# Side-chain replacements in a minibinder against a glycosyl transferase domain

A phenylalanine near the end of the target's C-terminal helix offers a broad aromatic face to an approaching binder. It belongs to a glycosyl transferase family 28 C-terminal domain-containing protein from Alkalilimnicola ehrlichii, here paired with a 94-residue helical minibinder. All structures and effects on binding described here came from computation, not from experiment.

Target sequence: MIFVTVGTQLPFERLVQAVDNWAARHPGEDVFIQLGQTTYAPTHCRSVAYTPQAEWERLFQQAERVVSHAGMGTILKSLDYGKPLLMMPRLAVYREHRNDHQVATAKQFGHFGNIRVVNDEQALGEALAEPLHRFAATDTPEGKAFSTLLNELKQFVQNHS

Starting binder: FSEEFQKKFQKELEEEVEEIKEEYKEEVKKIKDPKSRKKLEKLIPKLTKAFKKAFVREGKKLKSPEGARRFQKKAGILFVRLMTKILEGNDFFF

Here is the predicted structure of the unmutated complex.
Amino acid sequence: MIFVTVGTQLPFERLVQAVDNWAARHPGEDVFIQLGQTTYAPTHCRSVAYTPQAEWERLFQQAERVVSHAGMGTILKSLDYGKPLLMMPRLAVYREHRNDHQVATAKQFGHFGNIRVVNDEQALGEALAEPLHRFAATDTPEGKAFSTLLNELKQFVQNHS
Amino acid sequence: FSEEFQKKFQKELEEEVEEIKEEYKEEVKKIKDPKSRKKLEKLIPKLTKAFKKAFVREGKKLKSPEGARRFQKKAGILFVRLMTKILEGNDFFF
């Protein structure tokens, strides 16, 4: 199952339409879209406007791949689970966002092995064709270093909350 | 690893972390409650400093450039997660 999520506060017509067009050409693929305020009605995907957070997280965990806007919550969850993520940044020129904040976010996070930045329907299709094993992270000495870093910063945050 | 690699490794993360920090500082300015805004304005620099210190220390323990790069990627993720949780006002830590 592919989980598509665009946040709750802004429509993302360009992303949802690109996904629905792709699904039309791949009828065997199961796609579920959380539309938020998007008005385009997908015809080749299952969709809902909004899910409670617990259901959103369950869908995220169940998904083999996630497609999203370049939102911080989605990026973090994908990295936490090691989930393959295709992200399309909202663009100010298309009035998808007030500014290009998501472009800057995508630049910062586009270097992670489980993440691809996709800017159009063609790039989306190419990234969806990549084998899942190319998105995987493995447990390693750097994983142990990360665990130590994480635990120290958990304590820092707790001491300041 | 060479010292040149270690210096490049540290510099690349520090530049990324500074960019993320500035992005989140702009979001904090949009918070209407002055008490919450002032608390977060103080916390972000302290968290950034703690993050950089721990990143450099743990990165020096790694023995391969590829491992150091994977650690850098994971560490960047952690930093953004912490900044996001701070903006959301959540105490949850995954």

That phenylalanine, target Phe156, lay against the binder's second helix, while the third helix covered target Phe146, Leu149, Leu150 and Leu153. Each candidate was made from the parent sequence, meaning the best design at that point, and compared with it. All replacements were in the binder.

## Ala50→Leu

Ala50, in the second helix, rested against target Phe156. Against the parent sequence, Ala50→Leu likely won on binding, and it was carried forward.

The leucine touched both Phe156 and Leu153, probably filling hydrophobic space that a methyl group could not. The pose also shifted, bringing binder Leu43 onto target Phe156 and binder Ile77 onto target Met72 and Phe109.

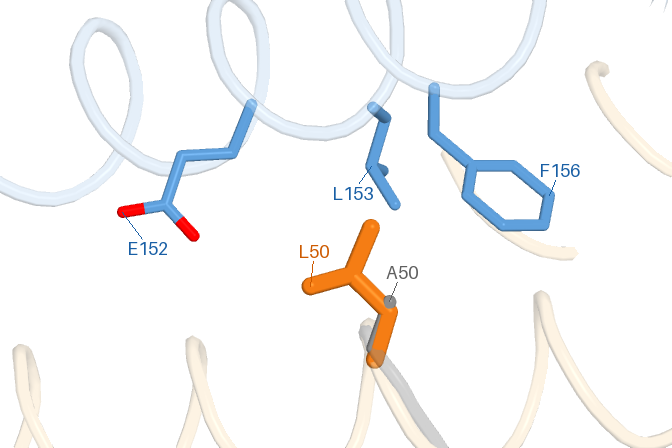
Ala50→Leu near target Glu152, Leu153 and Phe156, with the old binder overlaid on the new pose, the old side chain gray, the new one orange and target residues blue. Only one of the repeated predictions is pictured each time, with dashes for its possible hydrogen bonds; the discussion ignores those that don't recur across predictions.

## Phe51→Val

Next along the helix, Phe51 lay across target Leu149 and Leu153. With Phe51→Val, predicted affinity was far lower than the parent's.

No reliable pose emerged. Valine is much smaller and a poorer helix former, and presumably could not cover both leucines.

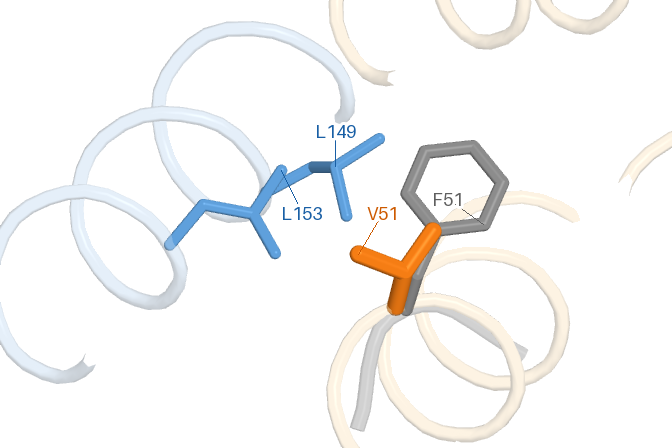
Phe51→Val overlaid on the parent pose, with target Leu149 and Leu153.

## Glu58→Phe

Glu58, late in the second helix, leaned on target Ala145 and Thr148. Glu58→Phe severely undermined the modelled interaction.

The complex could not be placed with confidence. A rigid ring may have fitted poorly at this partly polar margin, though the contacts did not establish a cause.

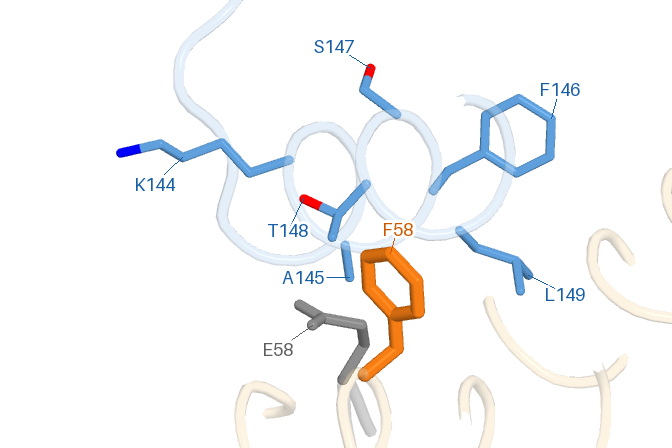
Glu58→Phe overlaid on the parent pose, beside target Ala145, Thr148 and Leu149.

## Phe51→Leu

This candidate put leucine where Phe51 spanned target Leu149 and Leu153. The prediction was a large regression from the parent sequence.

Again the pose was uncertain. Leucine is hydrophobic and comfortable in helices, so the problem it shared with valine was probably the loss of the ring's reach and flat surface.

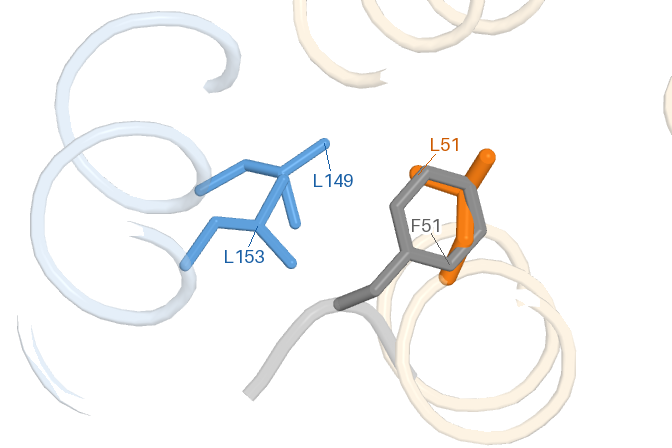
Phe51→Leu with target Leu149 and Leu153.

## Leu43→Gln

Leu43, in the second helix, contacted target Phe156 and His160. When Leu43→Gln was modelled, it appeared to impair binding.

No dependable pose was found. A polar amide would likely make a poorer partner for those rings than a hydrocarbon side chain.

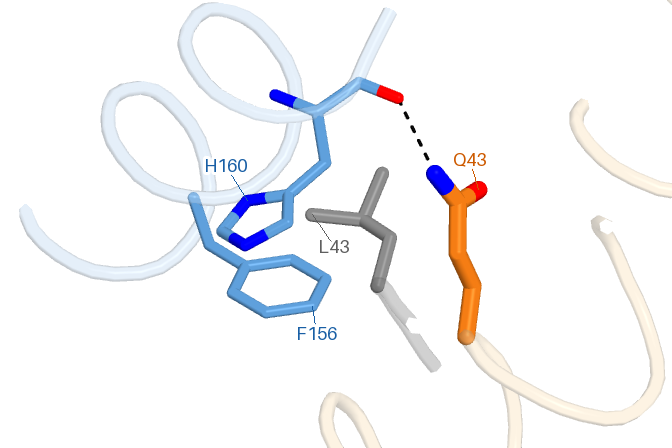
Leu43→Gln with target Phe156 and His160.

## Leu43→Glu/Leu62→Val/Arg70→Tyr

Leu43 sat against target Phe156 and His160, the loop residue Leu62 against Pro141 and Glu142, and Arg70 of the third helix formed a salt bridge with Glu142. The combined replacement likely lost on binding by a wide margin.

It yielded no trustworthy pose. A charge beside an aromatic ring, a shorter loop side chain and a lost salt bridge were all plausible causes that this candidate could not separate.

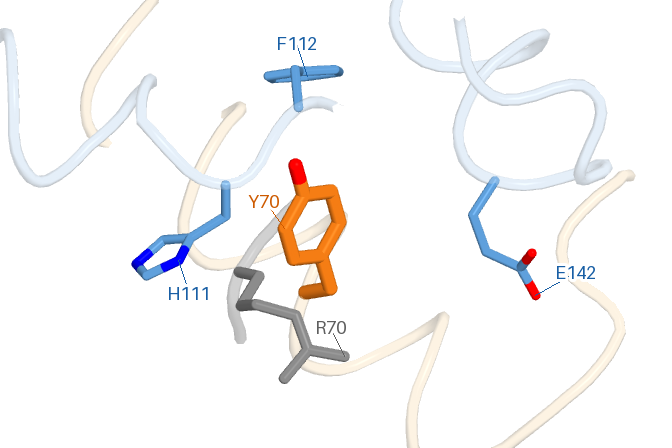
Arg70→Tyr with target His111, Phe112 and Glu142.

## Lys74→Arg

Lys74, in the third helix, hydrogen-bonded to the backbone of target Gln108 and lay among Phe109, Phe112 and Phe146. The Lys74→Arg candidate had a far higher predicted affinity and became the parent sequence.

Arginine kept those contacts and also packed against Gln108. Its flat guanidinium group can donate hydrogen bonds while lying against aromatic rings, which probably suited this cluster better than lysine's compact amino group. Elsewhere, binder Arg70 gained contact with target His111, and binder Phe92 left target Leu76.

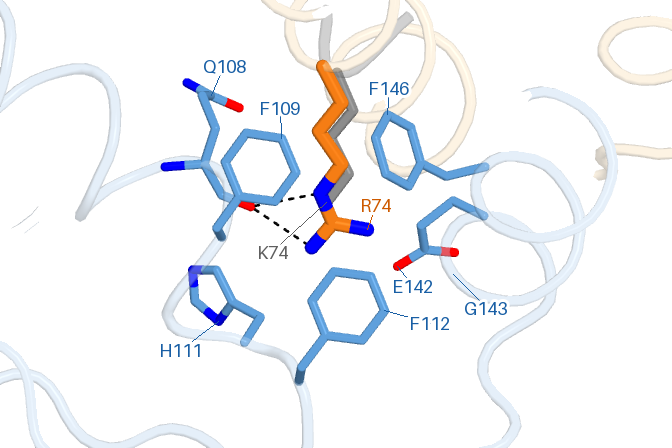
Lys74→Arg among target Gln108, Phe109, Phe112 and Phe146.

## Arg70→Tyr

Arg70 now packed against and hydrogen-bonded to target His111, besides pairing with Glu142. Arg70→Tyr, this time alone, greatly weakened the computed interaction.

No convincing pose remained. Tyrosine has neither the charge nor the flexibility of arginine, and presumably could not link those two partners. This replacement might also have sufficed to spoil the earlier combination.

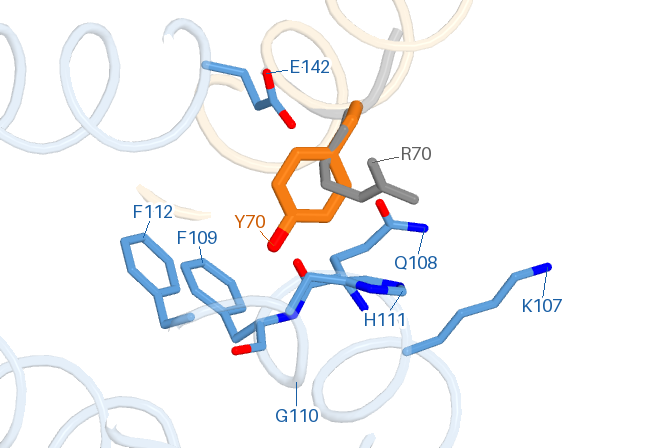
Arg70→Tyr overlaid on the parent pose, near target His111, Phe112 and Glu142.

## Ala75→Gly

Ala75, in the third helix, only grazed target Phe146 and Leu149. Ala75→Gly was predicted to be a major step back from the parent sequence.

Glycine grazed the same residues, so the contacts did not explain the loss. Alanine favors helices, and removing its methyl group may have loosened the binder's own structure.

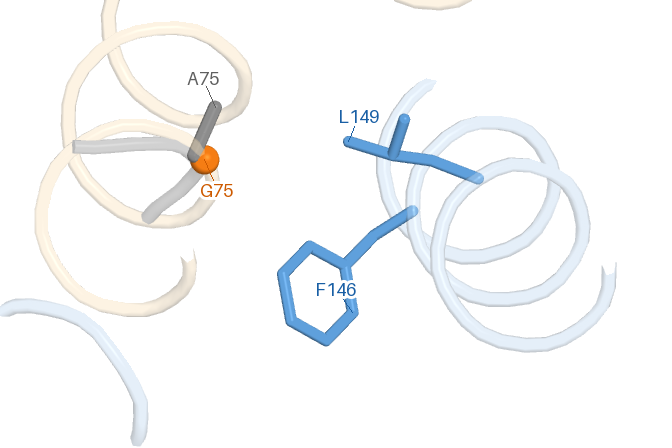
Ala75→Gly with target Phe146 and Leu149.

## Lys46→Asn/Arg70→Lys/Ala75→Ser

Lys46 rested on target Phe156, Arg70 engaged His111 and Glu142, and Ala75 brushed Phe146 and Leu149. Modelled together, the replacements appeared to weaken binding.

Asn46 and Ser75 kept their predecessors' contacts, but Lys70 hardly reached either partner. Binder Leu78 lost target Leu149, while binder Phe92 regained target Leu76. Positive charge alone seemed insufficient to hold the contacts at position 70, although the drop could not be assigned to one replacement.

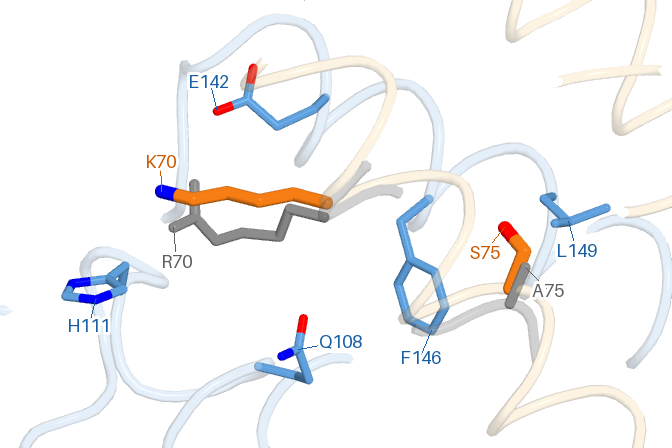
Arg70→Lys and Ala75→Ser with target His111, Glu142, Phe146 and Leu149.

## Glu58→Gln/Arg81→Gln/Phe92→Ile

Glu58 touched target Ala145 and Thr148, Arg81 in the third helix touched Met72, and Phe92 in the binder's tail touched Val157. Against the parent sequence, this candidate likely lost heavily on binding.

Its pose was unresolved. Two charges and an aromatic ring had gone at once, leaving the cause open.

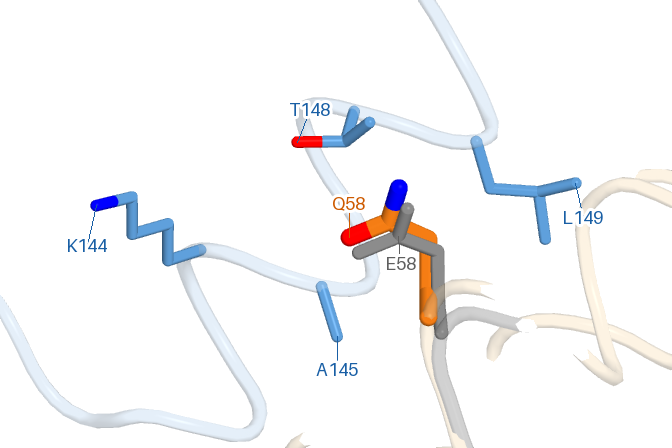
Glu58→Gln overlaid on the parent pose, beside target Ala145 and Thr148.

## Lys73→Glu/Arg81→Tyr/Glu88→Ala

All three positions lay in the third helix: Lys73 against target Gln108, Arg81 against Met72, and Glu88 without a steady target contact. Predicted affinity was higher than the parent's, and all three replacements were carried forward.

Tyr81 spread across Met72, Gly73 and Leu76 of the target. Binder Glu73 still touched Gln108, Ala88 made no steady contact, and Phe93 lost target Leu150, Leu153 and Lys154. A ring lying over a glycine and its hydrophobic neighbors was an attractive explanation, but the tyrosine was never tested alone.

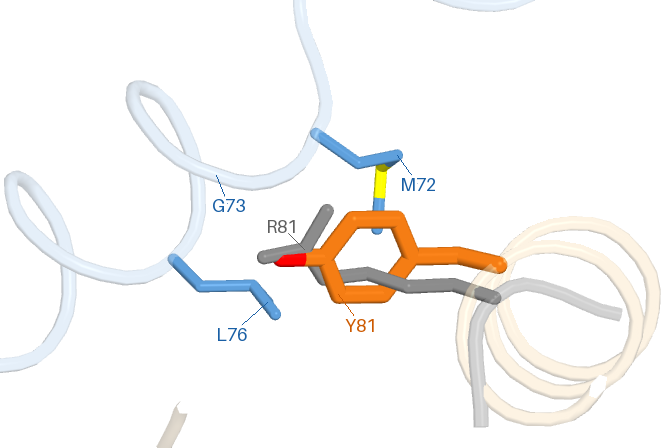
Arg81→Tyr with target Met72, Gly73 and Leu76.

## Ala54→Arg

Ala54, in the second helix, made only glancing contact with target Leu149 and Glu152. Ala54→Arg left the modelled interaction essentially undisturbed, and the parent was retained.

The arginine packed against Glu152 and formed a salt bridge with it, while binder Phe93 took over target Val157 from Phe92. An ion pair at the edge of an interface may barely repay the cost of displacing water and ordering a long side chain.

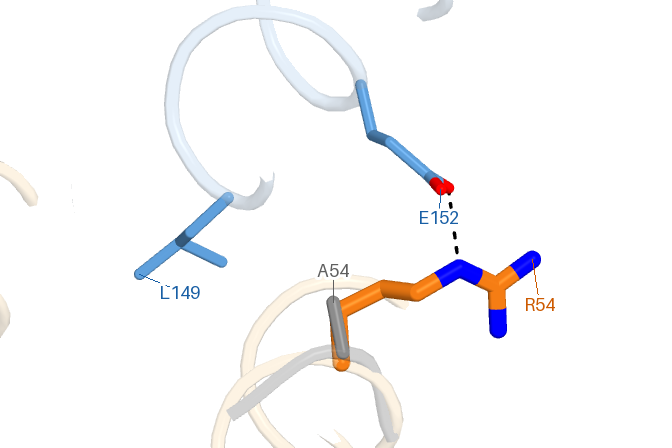
Ala54→Arg with target Leu149 and Glu152.

## Phe51→Ile/Phe71→Val/Ala75→Arg

Phe51 covered target Leu149 and Leu153, Phe71 in the third helix covered Ala145, Phe146 and Leu149, and Ala75 skimmed the last two. The computed result was a steep regression from the parent sequence.

No credible pose was obtained. Two rings around Leu149 had been removed and a bulky charge introduced nearby. This agreed with the earlier losses at position 51 without isolating any replacement.

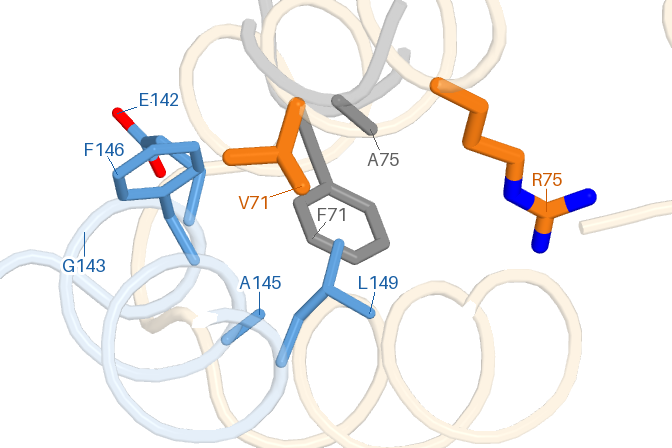
Phe71→Val and Ala75→Arg overlaid on the parent pose, near target Ala145, Phe146 and Leu149.

## Leu47→Met

Leu47, in the second helix, packed against target Phe156. In the model, Leu47→Met appeared to leave binding unaffected, and it was not kept.

Methionine held the same contact, suggesting that a similarly sized hydrophobic side chain sufficed. Binder Arg70 regained a hydrogen bond to target His111, while binder Leu50 lost target Leu153.

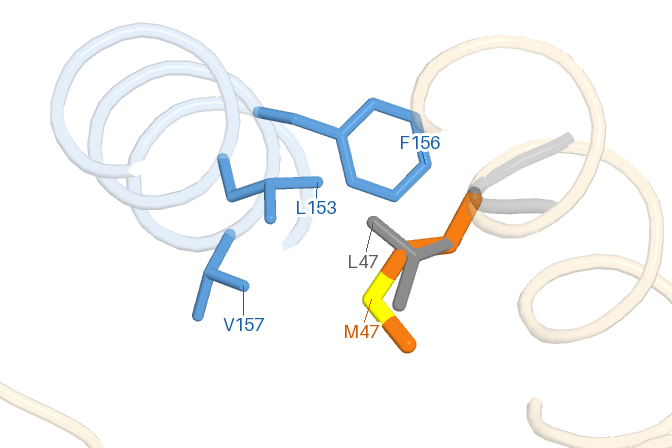
Leu47→Met with target Leu153, Phe156 and Val157.

## Glu4→Lys

Glu4, early in the first helix, had no lasting contact with the target. Glu4→Lys likely tied with the parent on binding and was set aside.

The lysine also stayed clear, so the charge reversal was probably too remote to matter. The hydrogen bond from binder Arg70 to target His111 appeared here too.

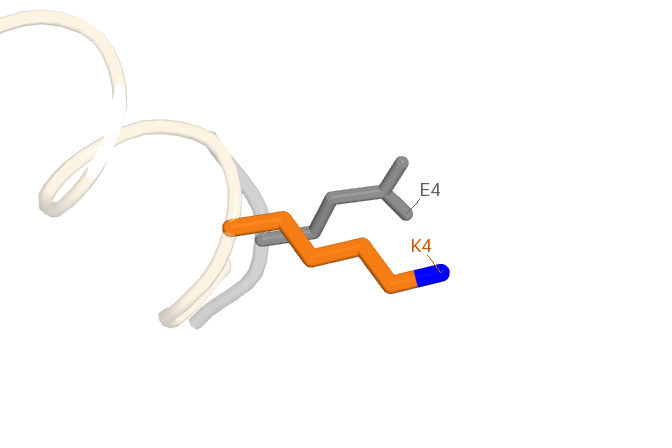
Glu4→Lys, with no target residue close enough to be drawn.

## Leu43→Ile

Leu43 still lay against target Phe156 and His160. With Leu43→Ile, predicted affinity was similar, and the parent sequence stood.

Isoleucine preserved both contacts, while binder Phe92 moved from target Val157 to Gln53. Alongside the glutamine result, this suggested that hydrophobic character mattered more here than exact shape.

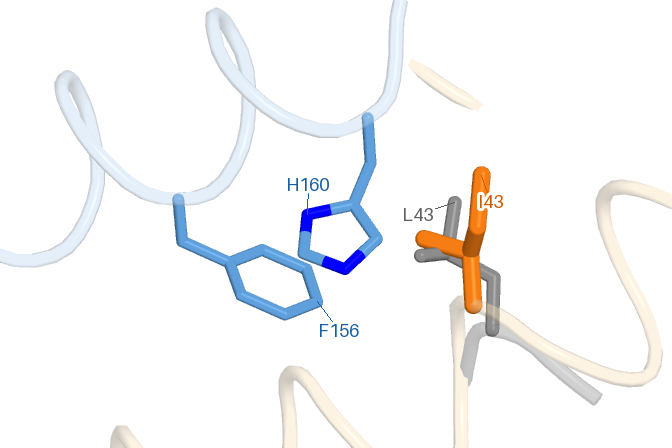
Leu43→Ile with target Phe156 and His160.

## Phe71→Tyr

Phe71 sat over target Ala145, Phe146 and Leu149. Phe71→Tyr made little difference to the computed interaction and was not adopted.

Tyrosine kept the same partners, so there was apparently room for its hydroxyl. A close approach of like charges, binder Glu58 and target Glu152, disappeared without evident benefit.

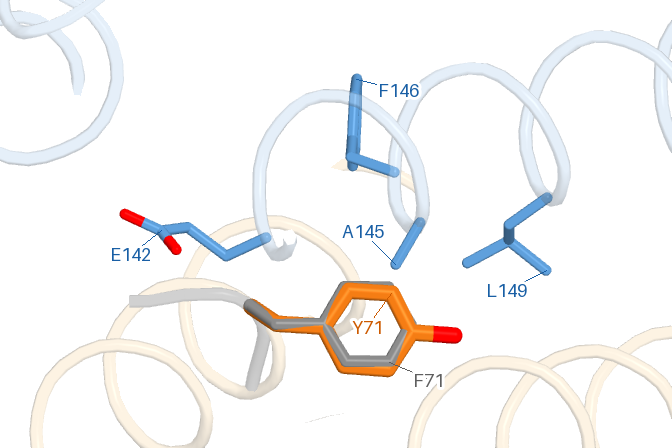
Phe71→Tyr with target Glu142, Ala145, Phe146 and Leu149.

## What the target wants from a binder

The best design carried Ala50→Leu/Lys73→Glu/Lys74→Arg/Arg81→Tyr/Glu88→Ala. Its interface was modelled with confidence, and its predicted binding was far better than that of the starting design.

Final binder: FSEEFQKKFQKELEEEVEEIKEEYKEEVKKIKDPKSRKKLEKLIPKLTKLFKKAFVREGKKLKSPEGARRFQERAGILFVYLMTKILAGNDFFF

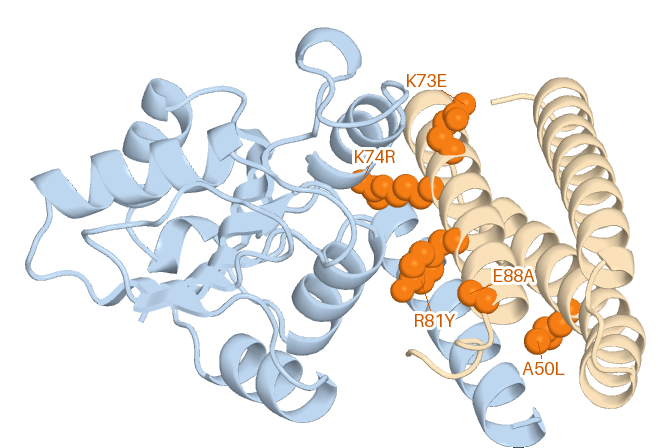
The whole final complex, with the target pale blue, the binder pale orange and side chains that differ from the start as orange spheres.

The predictions favored continuous hydrophobic cover along the target's C-terminal helix. Around target Phe156, that meant leucine or isoleucine at binder position 43, leucine or methionine at 47, and leucine rather than alanine at 50. Around target Leu149, it meant phenylalanine at 51 and phenylalanine or tyrosine at 71. Binder Leu78 and Leu82 completed the patch but were never varied.

They also favored arginine at binder position 74, between the target's Gln108 backbone and its phenylalanine cluster, and at 70, between target His111 and Glu142. Tyrosine at 81 looked suited to target Met72, Gly73 and Leu76, though its support came only from a combination.

The models argued against smaller aliphatic residues at binder position 51, a polar residue at 43, phenylalanine at 58, tyrosine at 70 and glycine at the barely contacting position 75. An extra salt bridge to target Glu152 brought no predicted gain, nor did a charge reversal away from the interface.